Antibody mutations against a clostridial holo-[acyl-carrier-protein] synthase

This site on holo-[acyl-carrier-protein] synthase from Clostridia posed a mixed chemical problem: exposed phenylalanines and isoleucines lay among acidic and basic side chains, so an antibody Fv had to cover greasy surface while accommodating both kinds of charge. All structures, and all verdicts on whether binding rose, fell or held, came from computation rather than experiment.

Target: MIIGVGVDTVEISRIEQSIQIEHFIHSVFTEGEIKNEHGNRAEYYATRFACKEAVFKALNRKLDFRTIETLNHEDGSPYVVNRYDVKNILISITTEAGLATAFCVIEN

Starting Fv: VH: EVQLQESGPSLVKPSQTLSLTCSVTGVSIIHLSQNWIRKFPGNKFEYMGYIDHRGFVSYNPSLKSRISFTRDTSKNQFYLKLNSVTTEDTATYYCAITTAAIWGAGTTVTVSS VL: DVVMTQSPVSLPVSLGDQASISCRSSQSLVDSNGDIDLHWFLQKPGQSPKLLIYKVSILDSGVPDRFSGSGSGTDFTFKISRVEAEDLGVYFCFQSTHEPGTFGGGTKLEIK

Structure prediction before any mutation:
Amino acid sequence: MIIGVGVDTVEISRIEQSIQIEHFIHSVFTEGEIKNEHGNRAEYYATRFACKEAVFKALNRKLDFRTIETLNHEDGSPYVVNRYDVKNILISITTEAGLATAFCVIEN
Amino acid sequence: EVQLQESGPSLVKPSQTLSLTCSVTGVSIIHLSQNWIRKFPGNKFEYMGYIDHRGFVSYNPSLKSRISFTRDTSKNQFYLKLNSVTTEDTATYYCAITTAAIWGAGTTVTVSS
Amino acid sequence: DVVMTQSPVSLPVSLGDQASISCRSSQSLVDSNGDIDLHWFLQKPGQSPKLLIYKVSILDSGVPDRFSGSGSGTDFTFKISRVEAEDLGVYFCFQSTHEPGTFGGGTKLEIK
């Protein structure tokens, strides 16, 4: 049963500016997300920021935005580390036209 | 390069409202937290609080009844209002971003009759 | 409020000396995620503060590696391995683990 959905779109160029502030990276993203960095740097962090926003909206709870963590399976597909006592957290990511979009569905 | 610049009055009378603007260039503030800090005479800093990327504010409890933070992401600016000032509010006021990672130049505000 | 106690208040040195500054908090700065938001700044006369070290031990971009930070819980240390003239000024610790964030009283690094 779907109990939550969330979506967010992030402008990659704004994240590109923000990640030049090194403290921003370490204050927003988990160690796991930083270690998982791959591909285009600005695009990567934009997708993870969008994931945090989408998951935050879908859970609709008081929680620490920074602890929301999205990593990759061996096949390259993204997943959210499930710390929230829900059955499934489903995530999809895309980039197009300078935007990163993440979509989250919570199942119970 | 990221630059922050405070603007506002250098002199405010007791009981009035202090209003400051921070203008930011080189980075969009929309995904960052914005902070206000002041330095009193005698080399003592006070963290006044922040407004985060979601618009949530956190104020120093010592100021909570008198202070408000706002921002305008379309102008890339953020603002401080401090009501009912006294001579004890005389300080150098700094804007900053990302939990004081980058600071503005600072503006000295004197509260005096 | 978390009280941040810095020592010493004044630290006279000769150029080339090692310098060590202590910062102690009135309660643990380890948050529920295991993060420690303890940061170090330098303010030179007539300038705004500059971030040197964040999260205890991570050097900010462009900060020389003669600077280091360490500690955990309530006890934190900032060190300069060899003091240079450009290092003179007032050093502050700042914690942002607990709201409101709070600064130490400062340590003035000055020539003997």

Numbering runs sequentially along each chain. Binder residues are labelled heavy-chain or light-chain; all others are the target's.

1. Heavy-chain L32F and T98N underperformed the starting Fv in silico. In CDR-H1, the new ring reached beyond Phe24 to Ser18 and Ile21. In CDR-H3, asparagine hydrogen-bonded to His23 and Ser27 but gave up threonine's packing on Ile21 and Phe24, possibly a poor trade beside a hydrophobic patch.

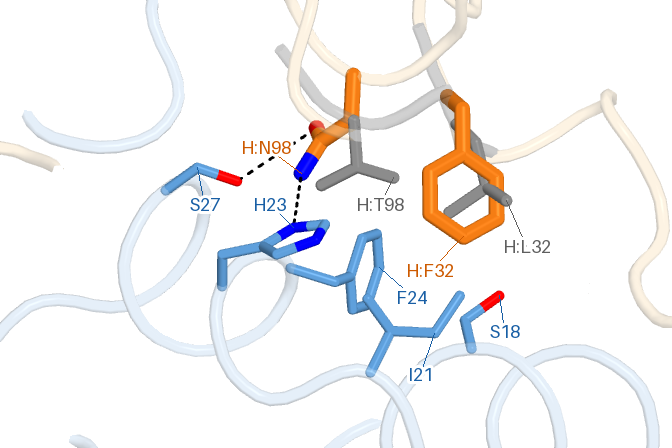
Heavy-chain L32F and T98N near Ile21, His23 and Phe24, with old side chains gray, new ones orange and target residues blue. Dashes in these pictures mark polar contacts in a single prediction; the text counts only contacts that most of the models share.

2. Light-chain D37R and L59V were expected to hurt badly. The CDR-L1 aspartate had only grazed Arg66, whereas arginine pressed a second positive charge against it. Repulsion seemed the likely cause, since light-chain position 59 made no lasting contact either way.

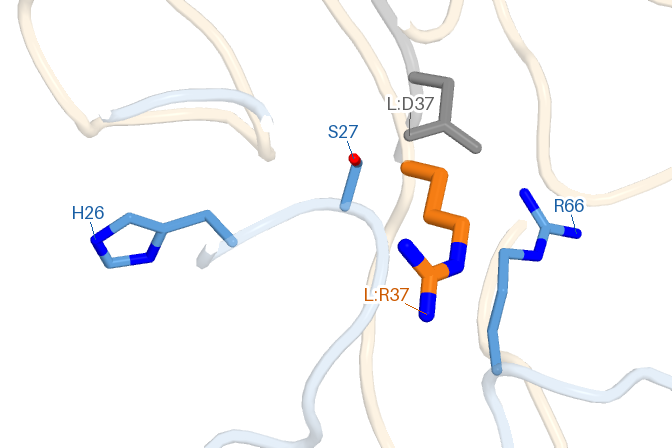
Light-chain D37R with His26, Ser27 and Arg66.

3. Heavy-chain R54H with light-chain D35F outperformed the starting Fv in silico and became the running best. The CDR-H2 arginine had packed only on Phe56; histidine added Phe65 and a hydrogen bond to Glu53, its polar ring suiting an acid flanked by aromatics. The light-chain phenylalanine lay across Asp64, Arg66 and Thr67, where aspartate had made no steady contact.

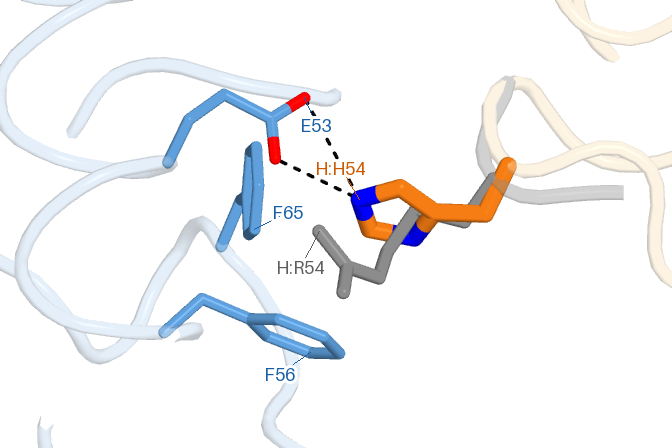
Heavy-chain R54H with Glu53, Phe56 and Phe65.

4. Heavy-chain I30T and light-chain F35D roughly matched the running best in silico and were not kept. Threonine packed on Arg14 as isoleucine had. The restored aspartate exchanged the ring's packing for a salt bridge to Arg66, perhaps an even swap, which hinted that heavy-chain His54 mattered more in design 3.

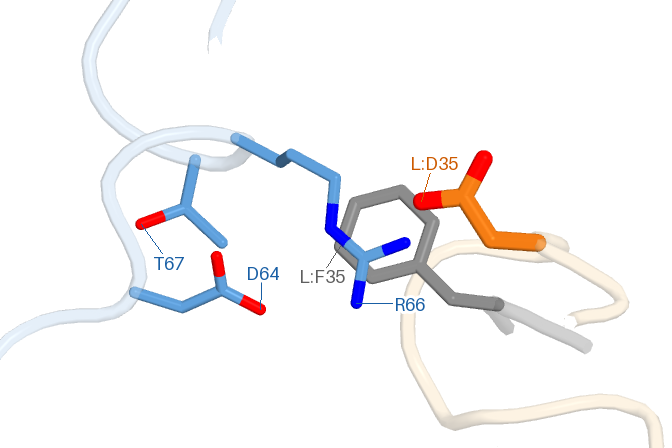
Light-chain F35D with Asp64, Arg66 and Thr67.

5. Heavy-chain I102D and light-chain S61G underperformed in silico. The CDR-H3 isoleucine had rested on Ile21, which aspartate scarcely reached, and heavy-chain Thr98 lost that contact too. Glycine gained a backbone hydrogen bond to Glu22, apparently too little to offset replacing a hydrophobic partner with a charge.

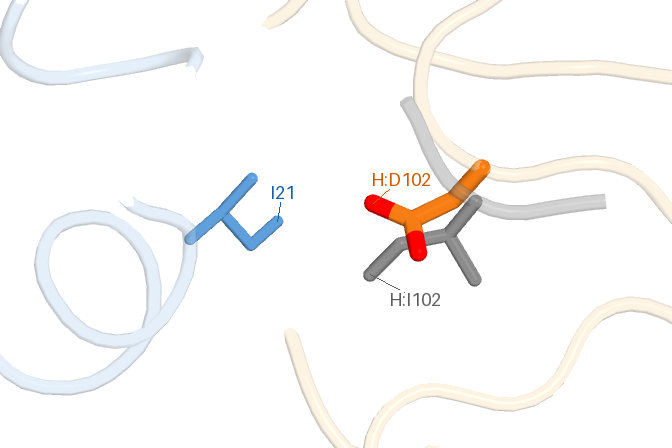
Heavy-chain I102D beside Ile21.

6. Heavy-chain H54Y and light-chain F35R were expected to hurt a great deal. Tyrosine kept Phe56 and Phe65 but lost the hydrogen bond and packing with Glu53. Arginine bonded to the backbone of Arg66, yet brought like charges together and left Asp64 and Thr67. Either mutation could have been responsible.

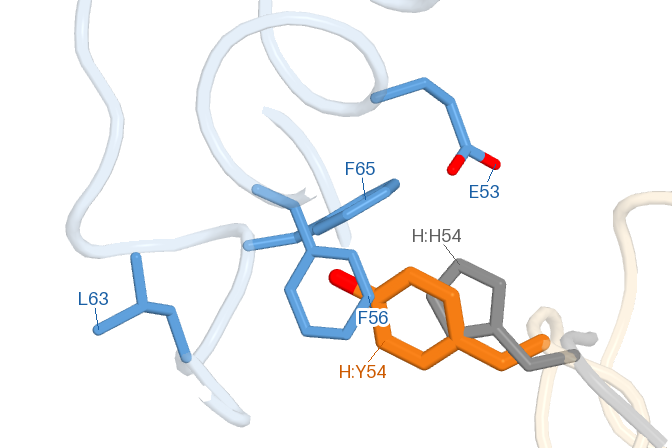
Heavy-chain H54Y with Glu53, Phe56 and Phe65.

7. With heavy-chain H31Q and L32N, the Fv underperformed in silico. Glutamine retained histidine's contacts with Ile15 and Phe49 and added Arg14 and Phe24. Asparagine abandoned leucine's packing on Phe24 for a hydrogen bond to Ser18. Flexible or polar amides may have covered this largely nonpolar surface less well.

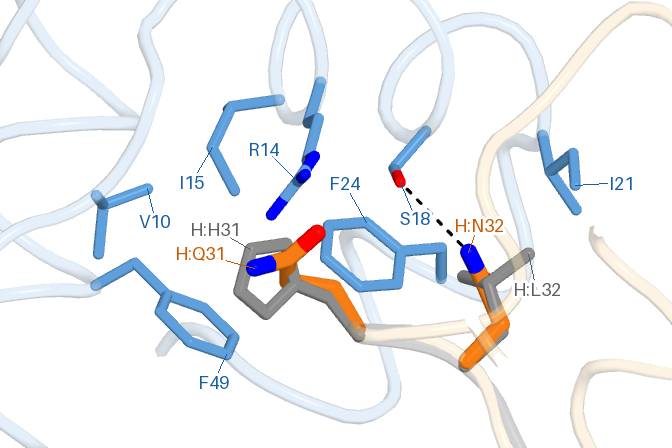
Heavy-chain H31Q and L32N among Ile15, Ser18, Phe24 and Phe49.

8. Heavy-chain F56D and light-chain I58K were expected to help, and both were carried forward. The CDR-L2 lysine packed on His26 as isoleucine had, while its charged tip formed a salt bridge to Glu31. Neighbouring light-chain Lys55 gained contacts with His23 and Ser27. Heavy-chain position 56 had no stable contact before or after, making the new lysine the more plausible contributor.

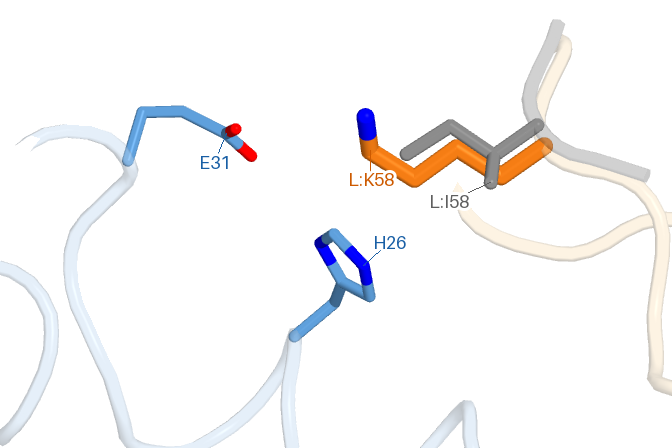
Light-chain I58K with His26 and Glu31.

9. Reverting light-chain F35D and K58I together gave a design that underperformed heavily in silico. Isoleucine kept His26 but lost the Glu31 bridge, and light-chain Lys55 lost its hydrogen bonds. This time the aspartate only brushed Arg66, with light-chain Asp31 bridging to it instead. Since F35D had been tolerated in design 4, suspicion fell mainly on losing the lysine.

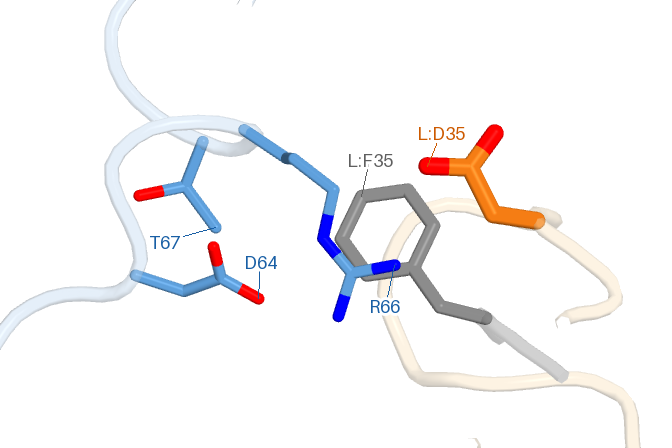
Light-chain F35D beside Asp64, Arg66 and Thr67.

10. Heavy-chain S28V and light-chain Y54W were expected to hurt severely. Valine preserved serine's packing on Arg14 and backbone hydrogen bond to Gln17. Tryptophan, at a framework position, kept His23 and His26 but lost Glu22, while heavy-chain Thr99 and light-chain Lys55 lost interactions with His23. The larger ring may have disturbed its neighbours.

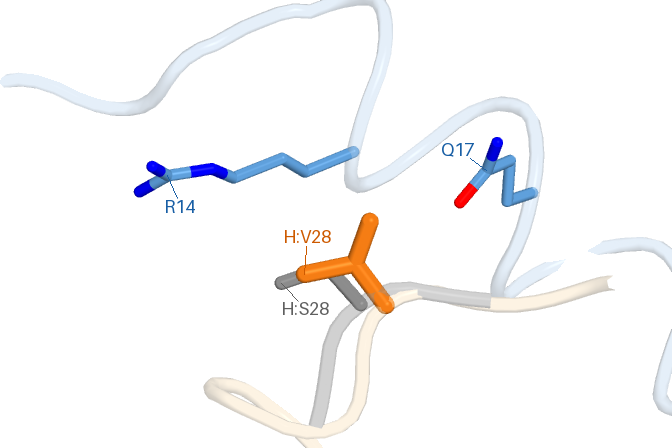
Heavy-chain S28V with Arg14 and Gln17.

11. In silico, heavy-chain V27T and I102F underperformed the running best. Valine had packed on Gln17, but the more polar threonine only skimmed it, and adjacent heavy-chain Gly26 lost its backbone hydrogen bond to Gln20. Phenylalanine still met Ile21, so a loosened CDR-H1 was one possible explanation.

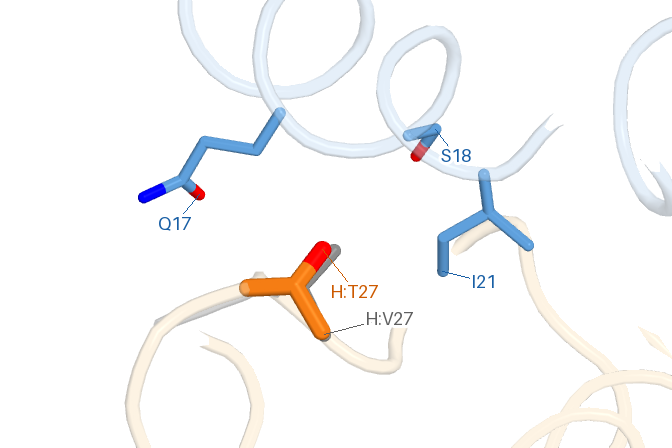
Heavy-chain V27T with Gln17, Ser18 and Ile21.

12. Heavy-chain L32V and light-chain Y54K underperformed by a wide margin in silico. Valine still touched Phe24, and lysine kept tyrosine's three partners while adding a salt bridge to Glu22. However, heavy-chain Thr98 and light-chain Lys55 lost their hydrogen bonds to His23. A flat ring may have supported that arrangement better than a flexible cation.

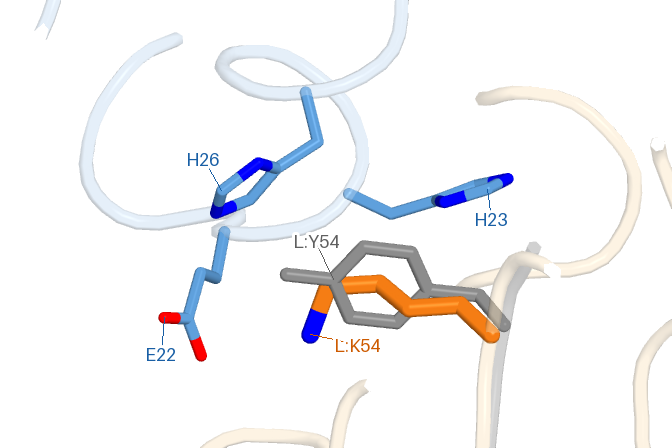
Light-chain Y54K with Glu22, His23 and His26.

13. Heavy-chain I30V and light-chain Y54F outperformed the running best in silico and replaced it. Valine stayed on Arg14, and phenylalanine on Glu22, His23 and His26, so the hydroxyl appeared dispensable. Elsewhere, heavy-chain His31 gained packing on Arg14 and heavy-chain His53 a hydrogen bond to Glu53. The mutated residues' own contacts did not explain the gain.

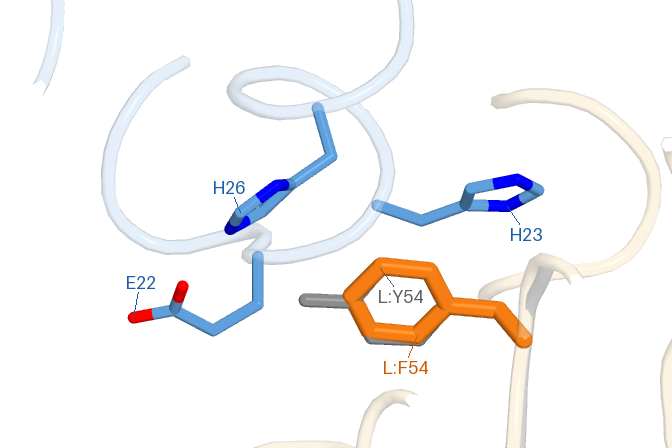
Light-chain Y54F against Glu22, His23 and His26.

14. Heavy-chain H31F and L32K were expected to hurt considerably. Phenylalanine kept all of histidine's partners and added Phe24. Lysine also lay on Phe24 and hydrogen-bonded to Ser18, while heavy-chain Thr98 lost Ile21. Placing a charge against this hydrophobic patch may have cost more than the added contacts returned.

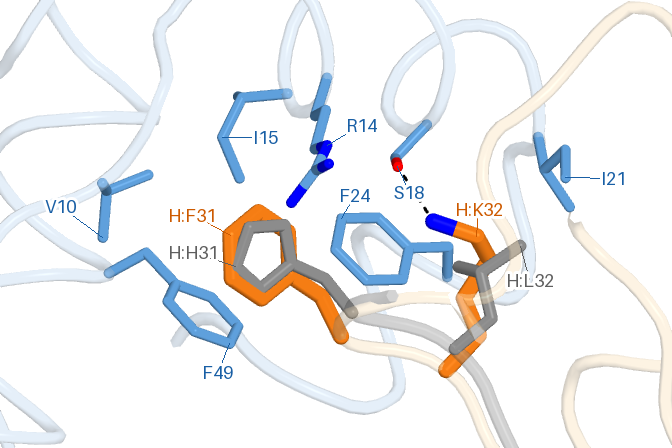
Heavy-chain H31F and L32K among Val10, Ile15, Ser18, Phe24 and Phe49.

15. The design with heavy-chain D52I and T99S underperformed in silico. Isoleucine removed a CDR-H2 salt bridge to Lys62 and found no replacement partner. Serine, lacking threonine's methyl group, nearly lost touch with His23. Both losses could have contributed.

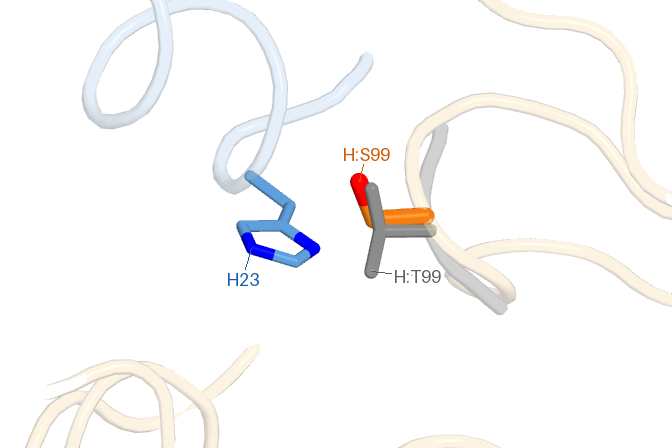
Heavy-chain T99S beside His23.

16. Light-chain F35I and D37Y were expected to hurt. Isoleucine held none of the ring's contacts with Asp64, Arg66 and Thr67. Tyrosine packed on Arg66 but sacrificed the salt bridge that aspartate had by then formed, leaving the arginine without that countercharge.

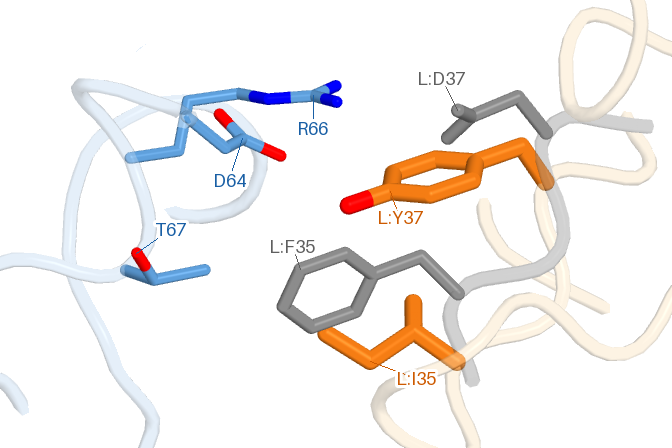
Light-chain F35I and D37Y with Asp64, Arg66 and Thr67.

Design 13 was the overall best and greatly outperformed the starting Fv in silico. It carried heavy-chain I30V, R54H and F56D with light-chain D35F, Y54F and I58K.

Final Fv: VH: EVQLQESGPSLVKPSQTLSLTCSVTGVSIVHLSQNWIRKFPGNKFEYMGYIDHHGDVSYNPSLKSRISFTRDTSKNQFYLKLNSVTTEDTATYYCAITTAAIWGAGTTVTVSS VL: DVVMTQSPVSLPVSLGDQASISCRSSQSLVDSNGFIDLHWFLQKPGQSPKLLIFKVSKLDSGVPDRFSGSGSGTDFTFKISRVEAEDLGVYFCFQSTHEPGTFGGGTKLEIK

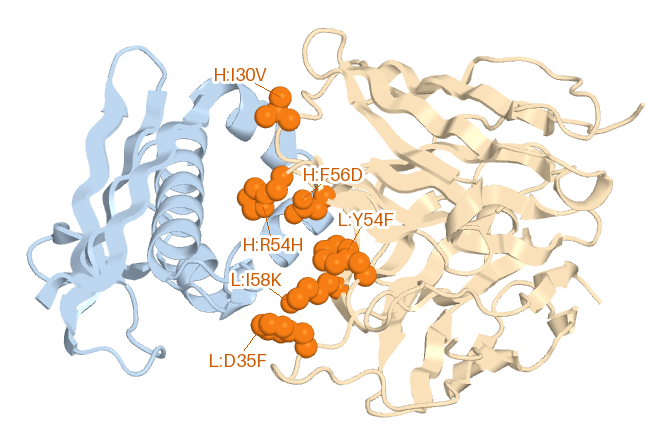
The final complex, with the target pale blue, the binder pale orange and side chains that differ from the start as orange spheres.

Because mutations came in pairs, preferences at single positions remained inferences. On the heavy chain, the predictions favored nonpolar cover for Ile21 and Phe24 from Leu32, Ile102 and the threonine at 98, with heavy-chain Thr99 against His23. Heavy-chain His31 suited the Ile15 and Phe49 patch, heavy-chain His53 and His54 combined aromatic packing with hydrogen bonds to Glu53, and heavy-chain Asp52 paired with Lys62.

On the light chain, they favored phenylalanine at 54 against His23 and His26, lysine at 58 reaching Glu31, and aspartate at 37 facing Arg66. Light-chain position 35 did well with phenylalanine, or with aspartate when it bridged to Arg66.

The predictions argued against extra positive charge near Arg66, charged or amide replacements facing Ile21 and Phe24, and tryptophan or lysine at light-chain 54. New polar bonds looked most useful when the existing packing and neighbouring hydrogen bonds to His23 survived.